# Fitting a minibinder to a DUF4145 domain-containing protein

The site on this DUF4145 domain-containing protein poses a problem of mixed chemistry. Its helices display hydrophobic side chains beside acidic and basic ones, so a binder has to cover a greasy surface while accommodating charges that are costly to remove from water.

Target sequence: MDLVYINQMLRRESLYWGSCCYEDVELKFDVTPHEYLEFMEEDLKGEDKRNLINALSNAKRALDCQIESLLYGYCLKAYTDKKKMAIPNKIDLLNRLGIIAPRILRKINKVRNTMEHDFYCPGIDEVQDFADVILLFISYTDKYLFETKKECELIDDESQFYCIPEFDRDEQKIIVDVRGSLQGTQTITFEAGNENLELFIEFLRLYINLIC

Starting minibinder, 93 residues: GPRRRKTYKEKILENGRRYFPAFLKAFVARLSPDELNEATARASVRLFLSLFSLFIRDPKDEDEERQMEEALDELYDEMVPLFLAGMEEKRRQ

Computed backbone of the complex, before any changes:
């Protein structure tokens, strides 16, 4: 049994999810996305150039930290770190998972392009617009990190398929137990790598669409 | 878990309700005392919904377009009183 087979089964319309537990993804970062948001909001209490520059810096850090958190939560962070992947490519991965919609992707890229202008400080209205986009992005994508489904049974009665995916975030691996077989339970472990990346992303996309 | 797929409208309502409280808290915190009024609340909810709409997948057909319009209207009607309540709480602080 391999990832090609599992992805085929997850595409079946008769597939449904059964019982599950819930968890919060435990982030290992010294500063969280929400802490950077708090720093940003403190910076926005003033309107001078220093306040605006600091607010933009903290908004950007909040965004980057949330992107890293989402990759970590779906066992992609070790891979993207190993590849030394640039932020635009990380955002593209999250879009391929269905976490980031195309319209918000364009909005985020526009704001990031504005911030790359040398020796430029946007006005308060632009900074507040950027802050609002980043706040909403983090709040919206938090559903993939907090109160997430854990050990969710994925069931297809027609094909007698039964599996329970588990995310081992410390090891950045996904463990799938296939159960209900007359031949017992099989355990399959997979990890994102150059040779299986497309299958790994497709599994995540199917999984996220099914249970999120 | 759910056996039925949620409609386009149902997903929009759920997501809007889930993420509005964080926006409300942050935005009310930035308001000055003279901005704690109904016109500001209505404008702020419209701002939230315009930003939130960027996270909604494109509707497939005219039926989903109608579902989106209905969901956003319902969220607006629901969220304005919530924003006003948040403003009232800020006044007490």
């Amino acid at each position: 049994m391999d990832l090609v087979y599992i992805n085929q089964m997850l595409r079946r319309e008769s597939l449904y999810w059964g019982s599950c537990c819930y968890e919060d993804v435990e982030l290992k970062f010294d500063v969280t996305p929400h802490e950077y948001l708090e720093f940003m909001e403190e910076d926005l209490k003033g309107e001078d150039k220093r306040n605006l520059i600091n607010a933009l810096s903290n908004a950007k850090r909040a965004l980057d930290c949330q992107i890293e958190s989402l990759l970590y939560g779906y066992c992609l962070k070790a891979y993207t770190d190993k590849k030394k992947m640039a932020i635009p490519n990380k955002i593209d991965l999250l879009n391929r998972l269905g976490i980031i919609a195309p319209r918000i992707l364009r909005k985020i890229n526009k704001v990031r392009n504005t911030m790359e202008h040398d020796f430029y400080c946007p006005g308060i209205d632009e900074v507040q617009d950027f802050a609002d986009v980043i706040l909403l992005f983090i709040s919206y994508t938090d559903k993939y990190l907090f109160e997430t489904k854990k050990e969710c049974e994925l069931i297809d009665d027609e094909s007698q398929f039964y599996c329970i995916p588990e995310f081992d975030r410390d090891e950045q691996k996904i463990i799938v137990d296939v159960r209900g077989s007359l031949q017992g339970t099989q355990t399959i472990t997979f990890e994102a790598g150059n040779e299986n990346l497309e299958l790994f992303i497709e599994f995540l996309r199917l999984y996220i669409n099914l249970i999120c | 878990g759910p056996r039925r797929r949620k409609t386009y409208k149902e997903k929009i309502l759920e997501n809007g309700r889930r993420y509005f409280p964080a926006f409300l808290k942050a935005f009310v915190a930035r308001l000055s005392p003279d901005e704690l009024n109904e016109a500001t609340a209505r404008a702020s909810v419209r701002l939230f919904l315009s930003l939130f709409s960027l996270f909604i997948r494109d509707p497939k057909d005219e039926d989903e377009e109608r579902q989106m319009e209905e969901a956003l209207d319902e969220l607006y009607d629901e969220m304005v009183p919530l924003f006003l309540a948040g403003m009232e709480e800020k006044r007490r602080q």

All structures and binding outcomes here come from computational prediction, not from measurement. Each trial makes a mutation in the parent sequence, meaning the best design so far, and is judged against it.

## Trial 1: L47R

Leu47, in the binder's second helix, has no lasting contact with the target. What happens when it becomes arginine?

Result: Predicted affinity increases greatly, and L47R enters the parent sequence. Arg47 forms salt bridges with target Asp129 and Asp132, so the gain probably comes from a long, positive side chain reaching an acidic patch. Elsewhere, binder Gly1 gains a backbone hydrogen bond with target Trp17, while binder Asn15 loses touch with target Tyr140.

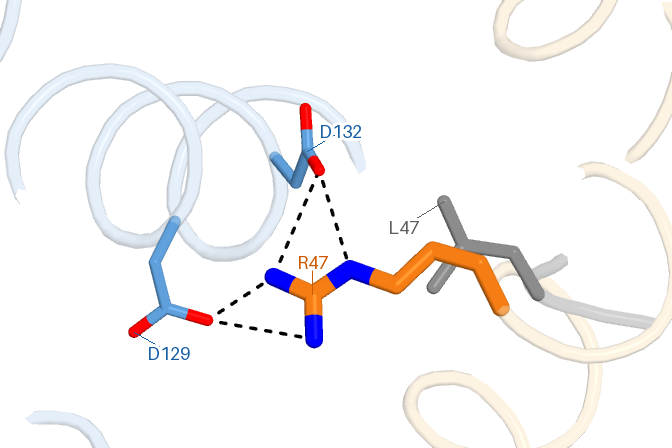
L47R with target Asp129 and Asp132, showing the old side chain in gray, the new one in orange and target residues in blue. The close-ups each come from a single predicted structure, whose polar contacts are dashed; the description keeps to bonds found in a majority of the models.

## Trial 2: L51M

Leu51, a turn further along the second helix, lies against target Asp132. How does methionine compare?

Result: The mutation is predicted to diminish binding, so leucine stays. Met51 touches target Val133 as well as Asp132, but binder Leu54 loses contact with target Arg103. The more flexible chain may cost more to hold in place than its added reach repays.

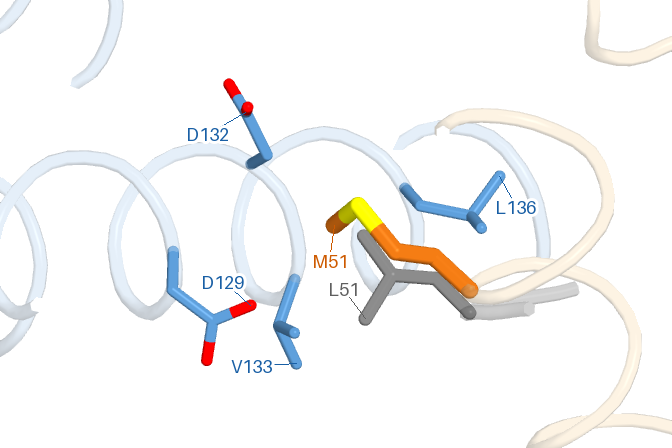
L51M with target Asp129, Asp132, Val133 and Leu136.

## Trial 3: Y19W

Tyr19, in the binder's first helix, rests on target Ser139 and Tyr140 and hydrogen-bonds to the latter's backbone. What does tryptophan do here?

Result: Y19W is predicted to destabilize the complex and is dropped. Trp19 meets the same residues plus target Lys143, without the hydrogen bond. Its larger ring may be too bulky to let the helix settle against the target.

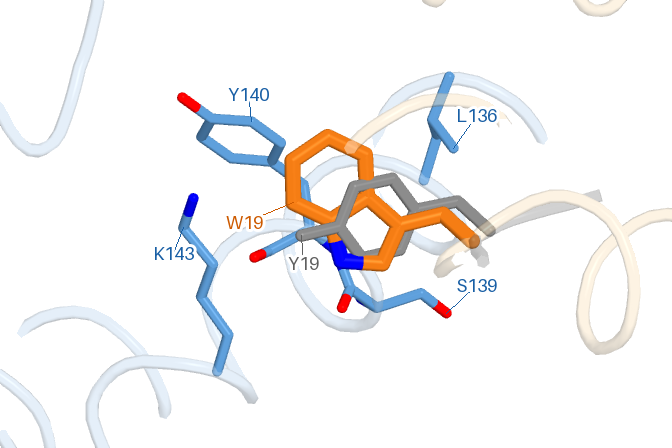
Y19W with target Leu136, Ser139, Tyr140 and Lys143.

## Trial 4: F27N

Phe27, in the first helix, sets its ring against target Asp132. How does asparagine fare in its place?

Result: F27N is predicted to boost binding and joins the parent sequence. Asn27 hydrogen-bonds to Asp132, whose carboxylate probably prefers an amide donor to a nonpolar ring. New contacts also appear between binder Arg30 and target Gln128, and between binder Leu51 and target Leu136.

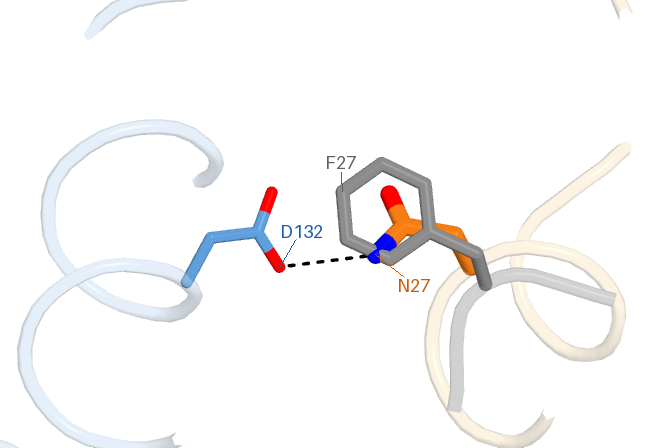
F27N beside target Asp132.

## Trial 5: D58S

Asp58, in a binder loop, forms a salt bridge with target Arg103. What follows from a change to serine?

Result: Predicted affinity is about the same, and the parent sequence keeps aspartate. Ser58 only grazes Arg103, and the backbone bond between binder Gly1 and target Trp17 disappears. The salt bridge seems to add little, perhaps because water competes for both charges.

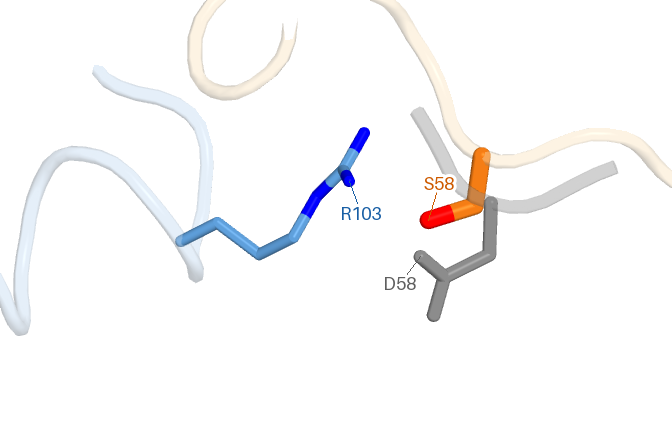
D58S beside target Arg103.

## Trial 6: Y19V

In the current parent sequence, Tyr19 of the first helix still leans on target Ser139 and Tyr140. What is the effect of a small, branched valine?

Result: Y19V is predicted to stabilize the complex greatly and is carried forward. Val19 keeps both contacts. Nearby, binder Asn15 returns to target Tyr140 and binder Arg18 hydrogen-bonds to the backbone of target Ser139; further off, binder Pro2 meets target Tyr16. With valine ahead of tyrosine and tryptophan behind, a smaller side chain probably lets neighboring residues seat better.

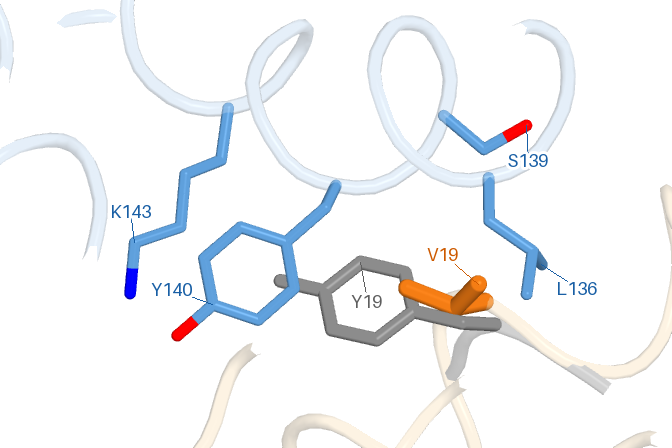
Y19V with target Leu136, Ser139, Tyr140 and Lys143.

## Trial 7: S53Y

Ser53, in the second helix, hydrogen-bonds through its backbone to target Arg103. Does tyrosine alter the prediction?

Result: The mutation is predicted to be harmless but brings no clear gain, so serine remains. Tyr53 preserves the bond and also lies against Arg103. The useful interaction here appears to belong to the backbone, which either residue supplies.

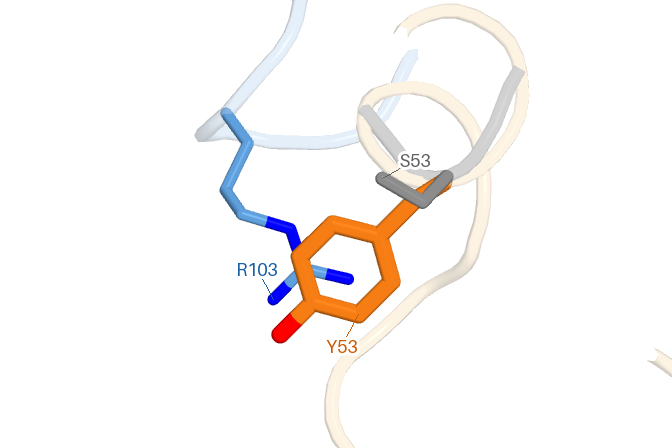
S53Y beside target Arg103.

## Trial 8: P2R

Pro2, in the binder's N-terminal loop, touches target Tyr16. What comes of exchanging it for arginine?

Result: Predicted binding hardly moves, and proline is retained. Arg2 also rests against Tyr16, suggesting that this contact makes few demands on side-chain shape or charge.

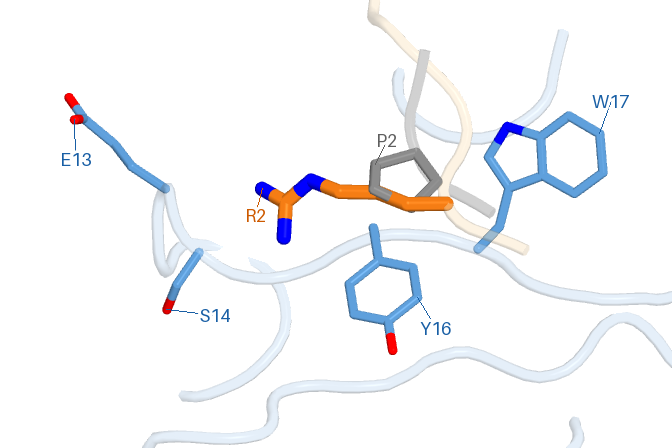
P2R with target Glu13, Ser14, Tyr16 and Trp17.

## Trial 9: L54M

Leu54, in the second helix, nestles among target Arg103, Ile104 and Lys107 and shares a backbone hydrogen bond with Ile104. How does methionine perform?

Result: The complex is predicted to be about as stable as before, and the parent sequence stands. Met54 reproduces all these contacts. Either hydrophobic residue can probably cover Ile104 and the hydrocarbon stems of its basic neighbors.

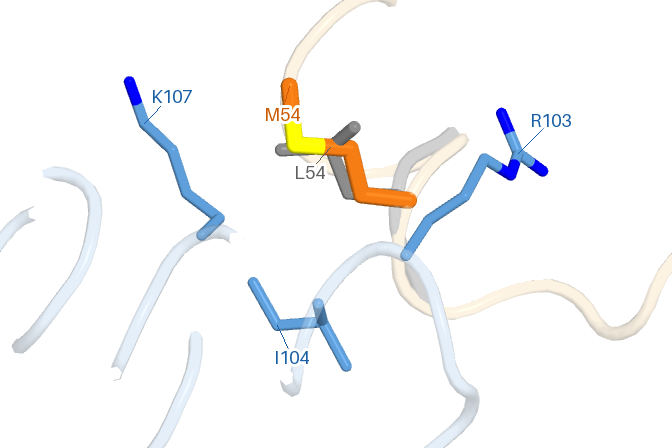
L54M with target Arg103, Ile104 and Lys107.

## Trial 10: F52Y

Phe52, in the second helix, contacts target Tyr140. What does adding a hydroxyl to the binder's ring do?

Result: F52Y is predicted to be roughly neutral and is not adopted. Tyr52 still meets Tyr140, so the ring probably does the work, with the hydroxyl finding no partner on the target.

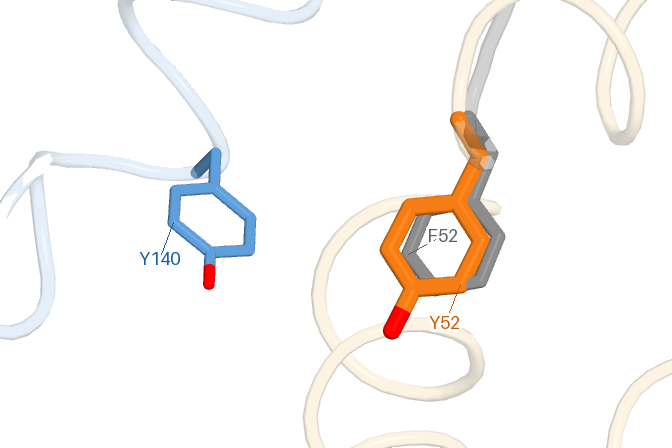
F52Y beside target Tyr140.

## Trial 11: G1K

Gly1, at the binder's N-terminus, just brushes target Trp17 and Gly18. What if it becomes lysine?

Result: There is little change in predicted affinity, and glycine stays. Lys1 makes no persistent contact with the target, which suggests that the tip of the chain contributes little.

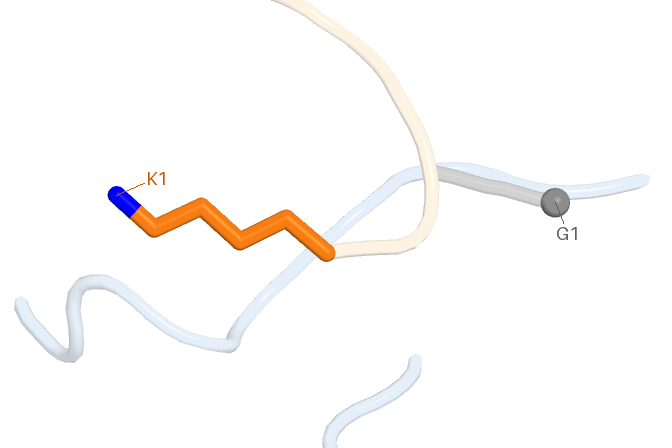
G1K, with the old binder laid onto the new pose and no target residue close enough to draw.

## Trial 12: K11R

Lys11, in the first helix, has no regular partner on the target. How does arginine, with the same charge, compare?

Result: Binding is predicted to stay about level, so the parent sequence keeps lysine. Arg11 hydrogen-bonds to the backbone of target Cys212. Binder Pro2 shifts from target Tyr16 to Trp17, while binder Arg3 touches and hydrogen-bonds to Tyr16. The contacts do not explain why these additions bring no gain.

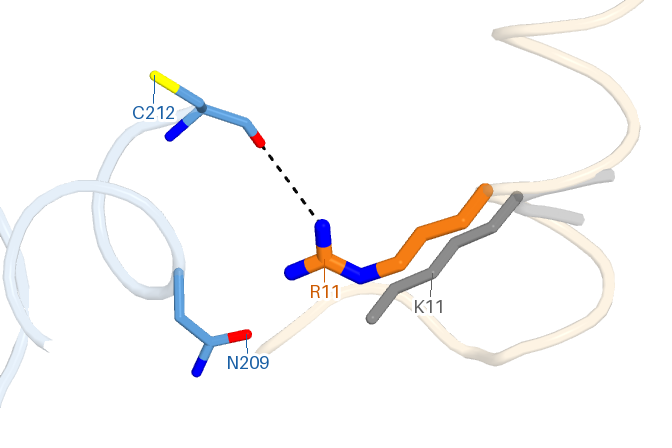
K11R with target Asn209 and Cys212.

## Trial 13: L54F

Binder Leu54 sits against target Arg103, Ile104 and Lys107, its backbone bonded to that of Ile104. What happens with an aromatic ring here?

Result: L54F is predicted to be neither helpful nor harmful, and leucine remains. Phe54 keeps those contacts, although binder Ile56 and Asp58 lose their bonds to Arg103, and binder Pro2 moves from target Tyr16 to Trp17. The position seems to accept hydrophobic side chains of varied shape.

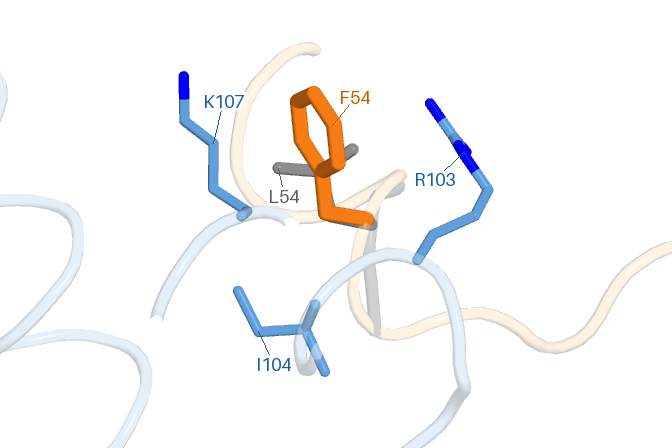
L54F with target Arg103, Ile104 and Lys107.

## Trial 14: I56T

Ile56, in the loop after the second helix, makes a backbone hydrogen bond to target Arg103. How does the more polar threonine fare?

Result: Predicted affinity is essentially unchanged, and the mutation is set aside. Thr56 loses the bond and only skims target Ala101 and Arg103. Binder Pro2 again trades target Tyr16 for Trp17, with binder Arg3 engaging Tyr16. The lost bond may be minor, or these shifts may offset it.

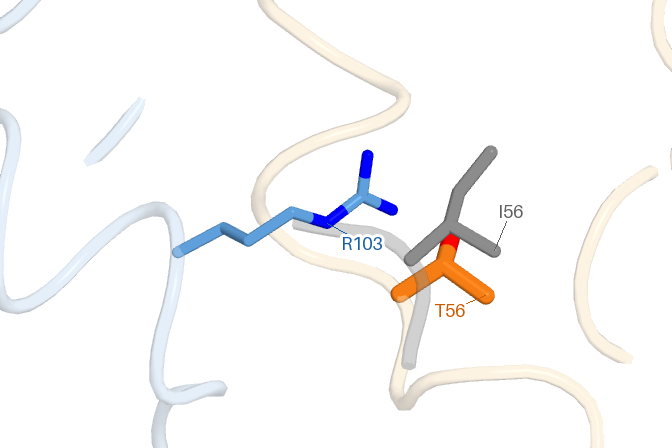
I56T beside target Arg103.

## Trial 15: N27H

Asn27, in the first helix, hydrogen-bonds to target Asp132. What does histidine do in this position?

Result: The predicted stability of the complex is much the same, so asparagine stays. His27 both hydrogen-bonds to Asp132 and lies against it, while binder Phe23 loses its contact there. Since histidine also has a ring, phenylalanine's drawback is more likely its lack of a donor than its bulk.

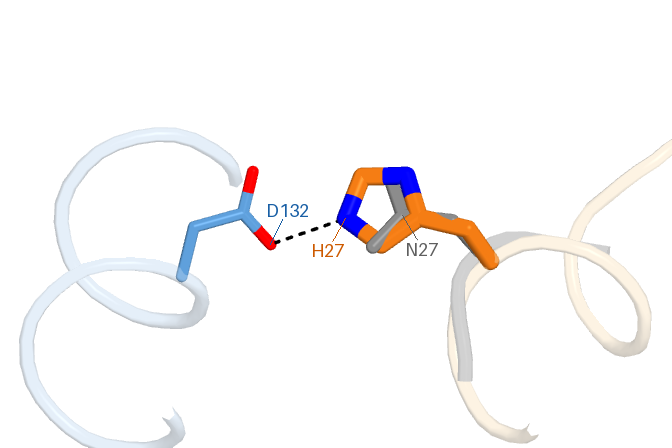
N27H beside target Asp132.

## What this target wants from a binder

The best design carries L47R+F27N+Y19V. It is predicted to bind far better than the starting design, and its interface is modelled with confidence.

Its sequence: GPRRRKTYKEKILENGRRVFPAFLKANVARLSPDELNEATARASVRRFLSLFSLFIRDPKDEDEERQMEEALDELYDEMVPLFLAGMEEKRRQ

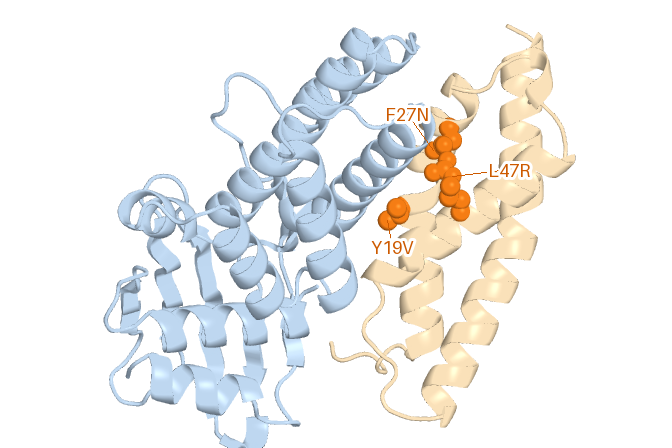
The whole final complex, with the target in pale blue, the binder in pale orange and the side chains changed by L47R+F27N+Y19V as orange spheres.

The predictions favor a hydrophobic center bordered by matched polar groups. Binder Phe55 covers target Ile104, Leu136, Phe137 and Tyr140, while binder Phe23, Phe48 and Leu51 gather around Leu136. Of these, only position 51 is varied, and leucine is preferred to methionine. Binder position 52 accepts phenylalanine or tyrosine, and position 54 accepts leucine, methionine or phenylalanine.

At the acidic patch around target Asp129 and Asp132, the predictions favor arginine at binder position 47 and a hydrogen-bond donor, asparagine or histidine, at 27. Binder Arg30 adds salt bridges to target Glu41 and Asp132. Opposite target Ser139 and Tyr140, they favor a compact valine at binder position 19. The mutations tried near the binder's N-terminus and around target Arg103 make little predicted difference, even when they add contacts.

The choices to avoid in the binder, according to the predictions, are a bulky aromatic residue at 19, methionine at 51, and nonpolar side chains at 27 and 47, where the target presents its carboxylates.